The target is a PadR family transcriptional regulator from Staphylococcus. Its binding site is mostly helical, with a hydrophobic patch bordered by histidines and charged residues.

Target sequence: MDSKLERRMFLGFIYIHILHHANEHPIYGSWMMDELRTHGYAMSAGTLYPLLHRMEDESLLVSEKTVVAGKQRKNYTITPFGEKMLEKSHQKLKEIVGEI

The starting design is a 93-residue minibinder that meets this site with two helices: SFGDDDQRLASSERALAFFEDVARILYGNLRSAKRDVREARARAGGGDPSDPELRRARRRLRLMERFRDANMGPSKSMARAERRKIREIRARQ

Folding the sequences together gives this model.
């Protein structure tokens, strides 16, 4: 039971970290995976890519295909709604952590 | 745009506050959870492990410890990265 709550809290923190980086510059899946791992988050492609798609579906992110070194990749940038949610991240964090 | 130093500085300052606040909240919650165990233990006559209130308090403490272990390091690491960005931006002024 505790593992389901722990996973939901973990995904919530990852969601906020994605918004932060997408607010600074366009991001793509492998870049974000490396960034999270560099900071000590264990994250699989099977978890990260569906989360990026969901954030786009929720209008927090918008994507564009670009060509880099001859390869196509999907770049995500933050939307105005995503910026608003990022600015409220302190309140959301307090609510999430306080429920534990 | 992503090139505006004032915009980048404000963004990094908000992110730094967020990552530092994660650490503060988690330490506060850990302190509260440890206190709850101590109090429940006293009410359970010195620590009867089957006491329901004591079991709930210990379960909360374990959850807080796991949450700290998963998130404290990454949050501190990201805070350090944001502090570096802020220093670099300010050095160009």
């Amino acid at each position: 039971m505790d593992s389901k709550l722990e996973r939901r809290m973990f995904l919530g923190f990852i969601y906020i970290h994605i918004l932060h980086h997408a607010n600074e510059h366009p991001i793509y899946g492998s870049w974000m995976m490396d960034e999270l791992r560099t900071h000590g988050y264990a994250m699989s492609a099977g978890t990260l890519y569906p989360l990026l798609h969901r954030m786009e579906d929720e209008s927090l992110l918008v994507s564009e295909k670009t060509v880099v070194a001859g390869k196509q990749r999907k770049n995500y940038t933050i939307t105005p709604f995503g910026e608003k949610m990022l600015e409220k991240s302190h309140q959301k964090l307090k609510e999430i952590v306080g429920e534990i | 745009s992503f090139g505006d130093d004032d915009q980048r500085l404000a963004s990094s300052e908000r992110a730094l506050a967020f990552f530092e606040d994660v650490a503060r909240i988690l330490y506060g919650n850990l302190r509260s959870a440890k206190r709850d165990v101590r109090e429940a233990r006293a009410r359970a006559g010195g620590g009867d492990p089957s006491d329901p209130e004591l079991r709930r308090a210990r379960r909360r403490l374990r959850l807080m410890e796991r949450f700290r272990d998963a998130n404290m390091g990454p949050s501190k690491s990201m805070a350090r990265a944001e502090r570096r960005k802020i220093r670099e931006i300010r050095a160009r002024q």

Every structure and outcome here is computed, and nothing has been measured. Each step makes substitutions in the best variant so far, called the reference, and is ranked against it.

Problem: In step 1, binder M64 rests against target I100, and binder R66 forms salt bridges with target D2 and E6, both from helix 2. What do M64L and R66I together do to binding?

Solution: They are predicted to impair it, and no reliable bound arrangement emerges. Losing the arginine's attraction to two acidic residues is a plausible cause, but this step cannot separate the substitutions.

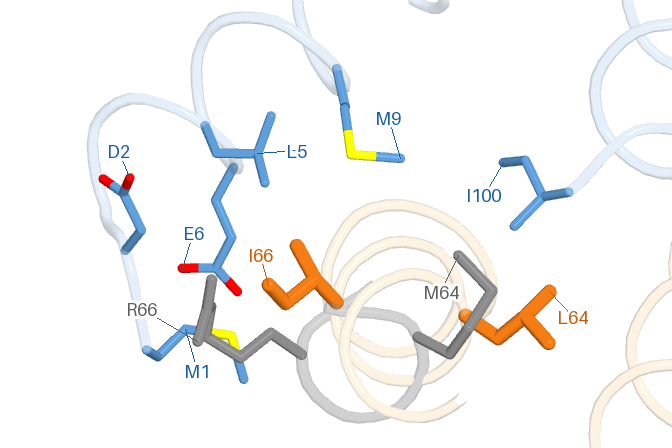
Binder R66I and M64L near target D2, E6 and I100, with old side chains gray, new ones orange and target residues blue. Each close-up shows one of several predicted models, with close polar atoms joined by dashes; the text follows the consensus of the predictions, so the two can differ.

Problem: Binder S77, in helix 2, touches target H39 and hydrogen-bonds to it. How does S77N compare with the reference?

Solution: It probably underperforms, and its placement on the target is uncertain. Asparagine can also hydrogen-bond, but may be too long for the spot that serine fills.

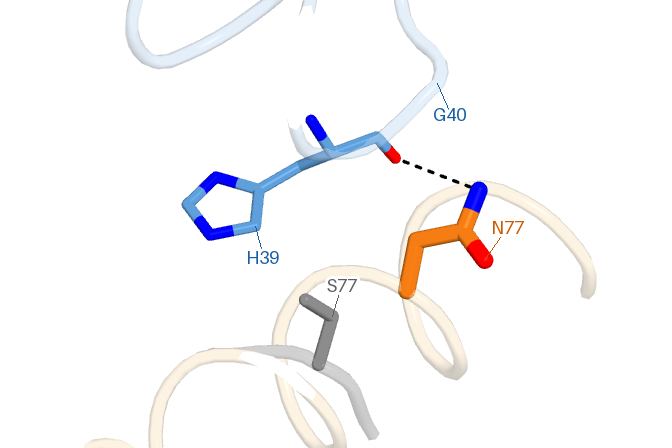
Binder S77N beside target H39 and G40.

Problem: Binder F2, in a loop, has no lasting target contact, while I25, in helix 1, lies against target L93 and V97. Does the binder attach better with F2P and I25Q?

Solution: No, it is predicted to attach less well, with no dependable pose. A polar glutamine may suit those hydrophobic neighbours poorly, though the proline could contribute too.

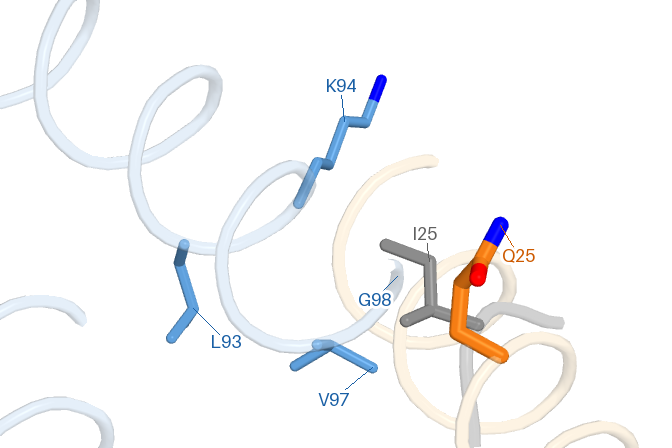
Binder I25Q near target L93, K94 and V97.

Problem: Binder D21, in helix 1, grazes target H90 and K94. With D21S, would the binder hold on more firmly?

Solution: No, less firmly in the prediction, which leaves the new contacts unresolved. Serine lacks the negative charge that may attract the target's lysine.

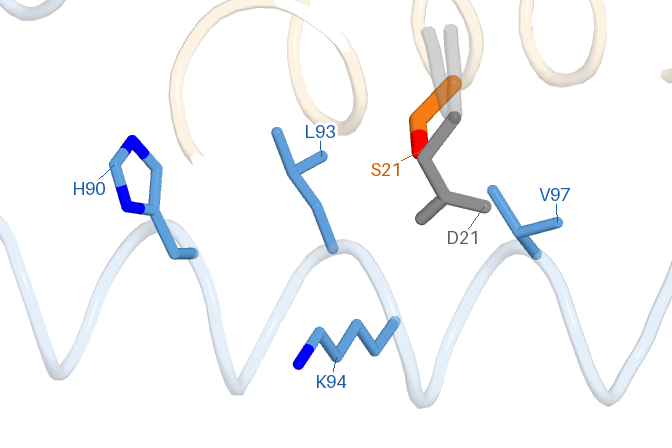
Binder D21S near target H90 and K94.

Problem: Binder S11, in helix 1, just reaches target N23 and E24. Predict the effect of S11Y on complex formation.

Solution: Complex formation is predicted to be disfavoured. A bulky ring may be hard to accommodate at this polar edge, but there is no trustworthy pose to confirm that.

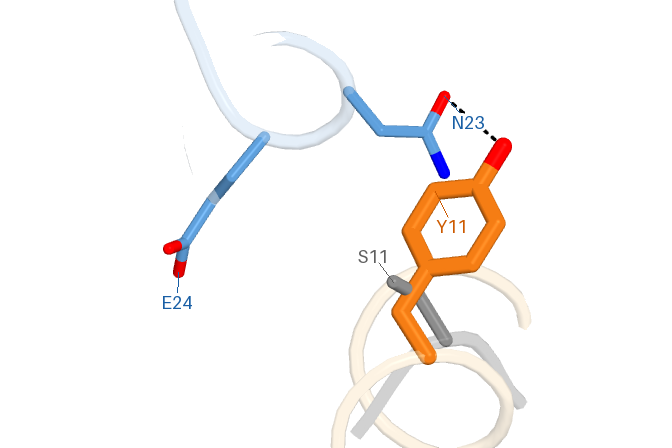
Binder S11Y beside target N23 and E24.

Problem: Binder A70, in helix 2, makes faint contact with target Y41. What does A70P do to binding?

Solution: It impairs predicted binding and leaves the binder's position in doubt. Proline lacks the backbone hydrogen-bond donor that a helix needs, so it may distort the stretch carrying binder F67 and N71.

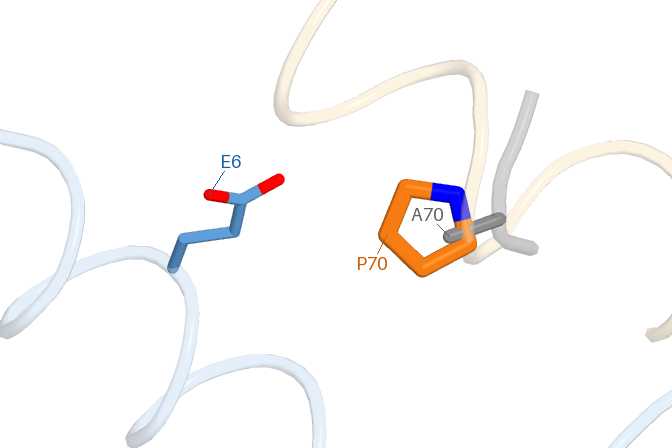
Binder A70P with target E6.

Problem: Binder D21 still sits in helix 1, lightly touching target H90 and K94. How does D21P compare with the reference?

Solution: It probably underperforms, and no clear pose emerges. Like serine, proline removes the charge near target K94, and it may also bend the helix. The starting design remains the reference.

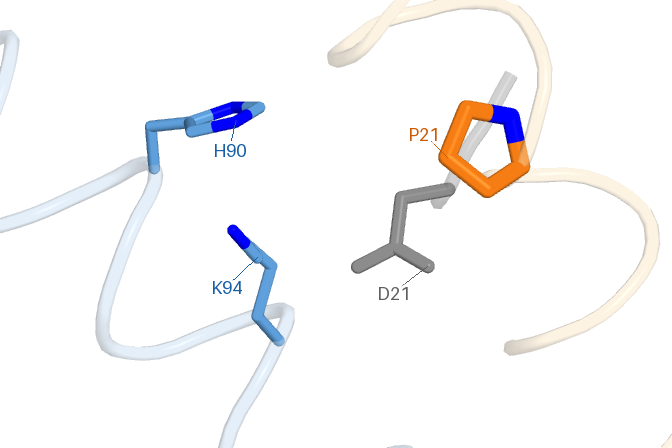
Binder D21P near target H90 and K94.

Problem: Binder M64, in helix 2, leans on target I100. Does the binder attach better with M64L alone?

Solution: Yes, it is predicted to attach far better, and this variant becomes the reference. Leucine still meets target I100, where its branched, less flexible side chain may fit more snugly. Binder N29 gains a hydrogen bond to the backbone of target G98, and binder L63 and E82 settle against target D2 and H20, respectively. Binder V22 loses contact with target F13, and binder N71 loses its hydrogen bond to target Y41. In hindsight, R66I is the likely liability in step 1.

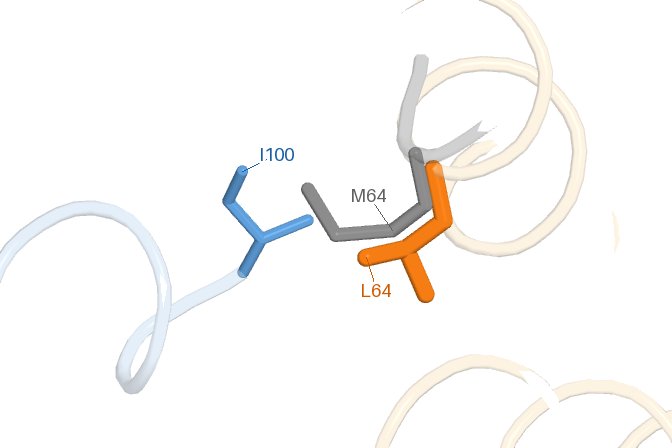
Binder M64L beside target I100.

Problem: Binder N71, in helix 2, now touches target F13. With N71H, would the binder hold on more firmly?

Solution: Yes, it is expected to hold more firmly, and N71H is carried forward. The histidine nestles among target F10, F13 and Y41 and hydrogen-bonds to that tyrosine. Its ring probably suits this aromatic cluster by offering both a flat face and polar nitrogens.

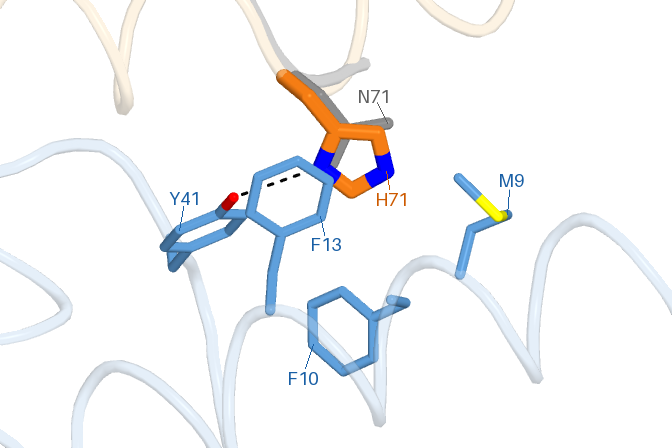
Binder N71H among target F10, F13 and Y41.

Problem: Binder N29, in helix 1, hydrogen-bonds to the backbone of target V97 and G98. Predict the effect of N29R on complex formation.

Solution: Complex formation is predicted to be disfavoured. Arginine lies against target G98 and bonds to the backbone of G98 and I100, giving up the bond to V97. The short amide may match the end of this target helix better than a long, flexible chain does.

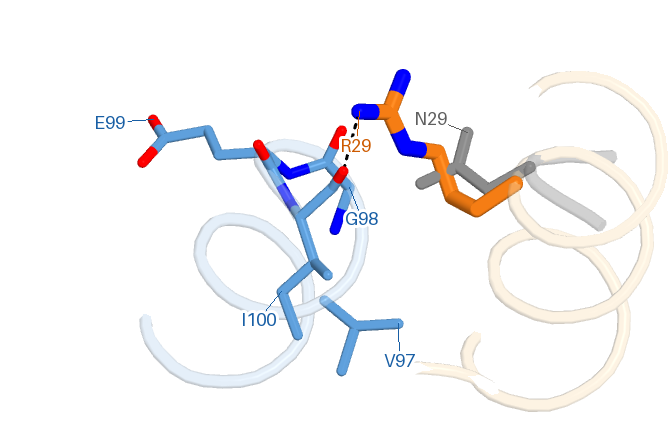
Binder N29R near target V97, G98 and I100.

Problem: Binder E82, in helix 2, presses against target H20 and hydrogen-bonds to it, close to the like-charged target E24. What does E82P do to binding?

Solution: It severely impairs predicted binding, and the binder cannot be placed with confidence. The likely cost is the glutamate's hold on target H20, perhaps compounded by a disturbed helix.

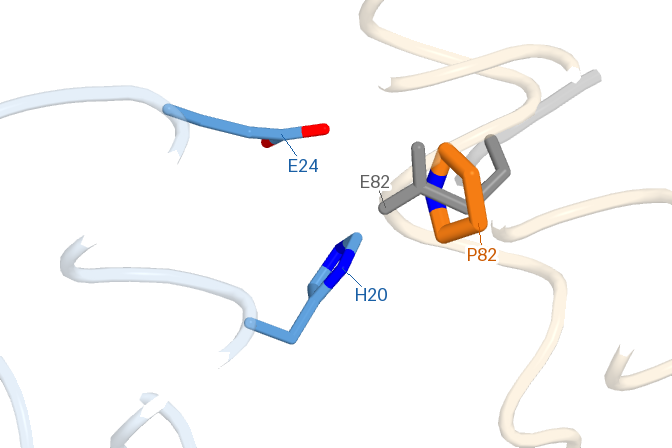
Binder E82P near target H20 and E24.

Problem: Binder I25, in helix 1, now rests on target K94 and V97. How does I25F compare with the reference?

Solution: It probably underperforms by a wide margin. Phenylalanine touches the same residues, and some packing is gained elsewhere, including binder V22 against target F13. However, binder R14 loses a salt bridge with target E87, binder F18 leaves target K94, and binder N29 loses its bond to the backbone of target V97. The larger ring may nudge helix 1 out of its best fit.

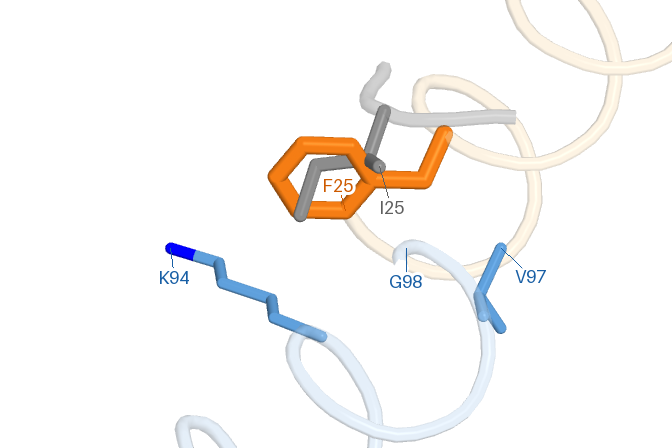
Binder I25F beside target K94, V97 and G98.

Problem: Binder G3, in a loop, has no consistent target contact, and F19, in helix 1, now only brushes target F13 and H17. Does the binder attach better with G3L and F19M?

Solution: Yes, it is predicted to attach better, and both substitutions join the reference. The leucine reaches target N23 and E24, while the methionine finds no regular partner. Binder M78 gains contact with target Y41, and binder L63 loses contact with target L5. The added loop packing may help, but neither substitution is tested alone.

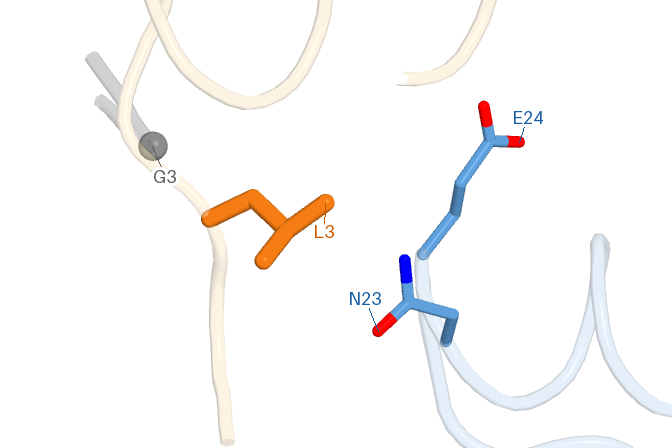
Binder G3L near target N23 and E24, with the old binder laid onto the new pose.

Problem: Binder S12, in helix 1, skims target E24. With S12K, would the binder hold on more firmly?

Solution: No, the predicted hold is about as firm as before, so the reference stays. Lysine lies against target E24 and forms a salt bridge with it, but binder K85 loses its own bridge to that residue and binder E82 loses its packing against target H20. The gains and losses may cancel.

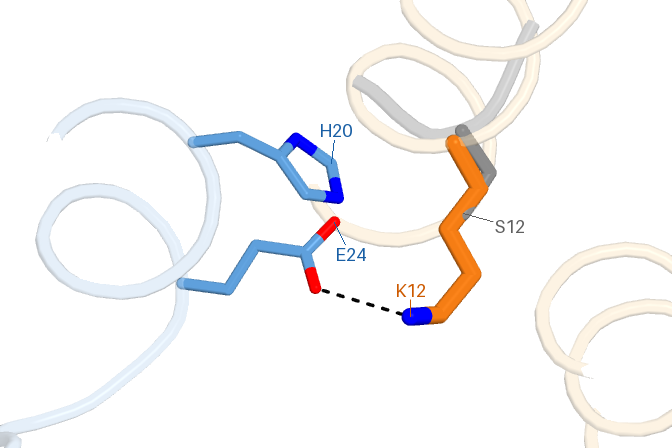
Binder S12K near target H20 and E24.

Problem: Binder E82, in helix 2, still touches and hydrogen-bonds to target H20, near the acidic target E24. Predict the effect of E82S on complex formation.

Solution: Complex formation is predicted to be strongly disfavoured. Serine hydrogen-bonds to target H20 and E24, but no longer packs against the histidine, and the binder shifts. Binder R8 gains hydrogen bonds to target N23, while binder F18 leaves target F13 and binder L3 leaves target E24. Together with E82P, this suggests that the glutamate's reach to target H20 matters more than any nearby repulsion.

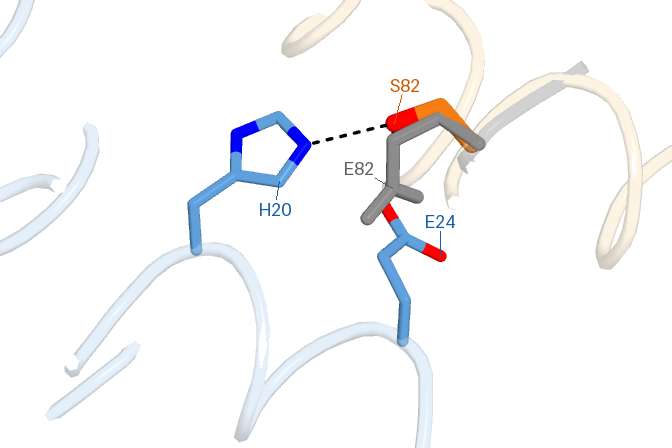
Binder E82S near target H20 and E24, with the old binder laid onto the new pose.

Problem: Binder R59, in helix 2, now has only marginal contact with target D2. What does R59V do to binding?

Solution: It has essentially no predicted effect and is not kept. Valine makes no persistent target contact, and the arginine probably contributes little to begin with.

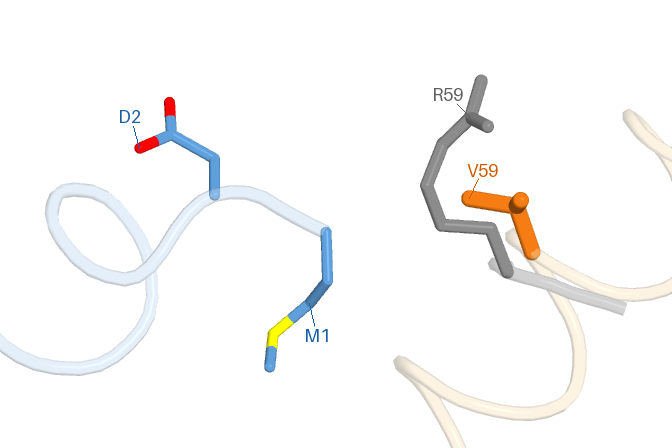
Binder R59V near target M1 and D2.

Problem: Binder M78, in helix 2, sits against target H17, H39 and Y41. How does M78Y compare with the reference?

Solution: It probably matches the reference, so methionine stays. Tyrosine keeps those partners and adds target H21, but packing is lost between binder H71 and target Y41 and between binder P74 and target H39. The ring seems to gain contact at its neighbours' expense.

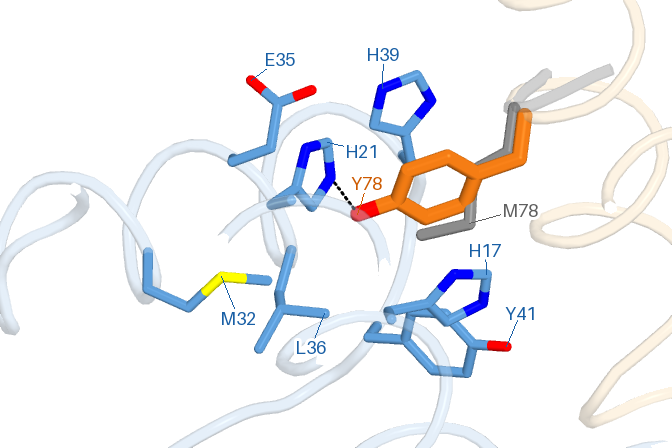
Binder M78Y among target H17, H21, H39 and Y41.

Problem: Binder F2, in a loop, now rests on target P26. Does the binder attach better with F2I?

Solution: No, it is predicted to attach about as before, and the reference is unchanged. Isoleucine keeps no stable contact, which suggests that touching target P26 adds little.

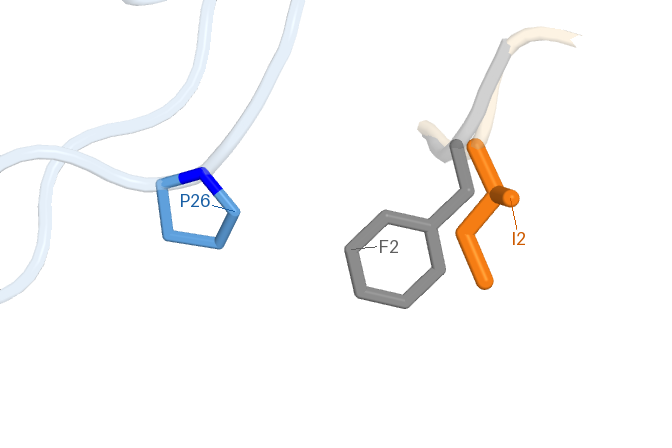
Binder F2I beside target P26.

The best variant overall carries G3L, F19M, M64L and N71H. It ranks far above the start, and its interface is predicted with confidence.

Final sequence: SFLDDDQRLASSERALAFMEDVARILYGNLRSAKRDVREARARAGGGDPSDPELRRARRRLRLLERFRDAHMGPSKSMARAERRKIREIRARQ

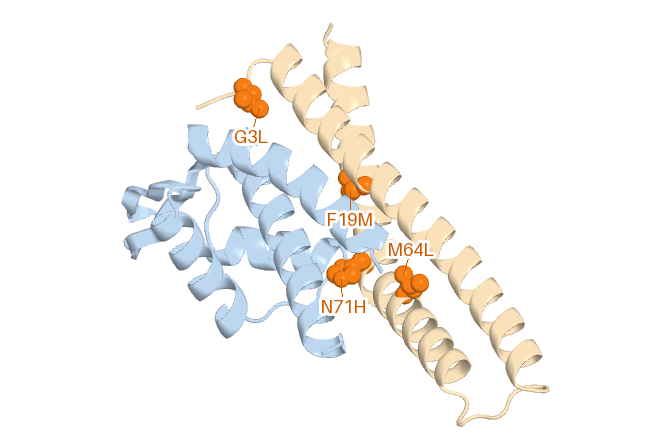
The final complex, with the target pale blue, the binder pale orange and the side chains that differ from the start as orange spheres.

The predictions favour a binder that covers the target's hydrophobic patch, around F13, L93, V97 and I100, with closely fitting side chains. Binder F18 and F67 lie at its centre, though neither is varied here. Leucine is favoured over methionine at binder position 64, and isoleucine over phenylalanine at 25. At 71, histidine combines packing with a hydrogen bond among the target's aromatic rings.

Around that core, the predictions favour polar side chains of suitable reach and charge: binder N29 at the backbone of target V97 and G98, binder S77 at target H39, binder E82 at target H20, binder D21 opposite target K94, and probably binder R66 opposite target E6. Binder L3 and M19 are supported only as a pair, while positions 2, 12, 59 and 78 tolerate the substitutions tried on their own without benefit. The predictions argue against new prolines in the helices, extra bulk at binder positions 11, 25, 29 and 77, and a shorter side chain at 82.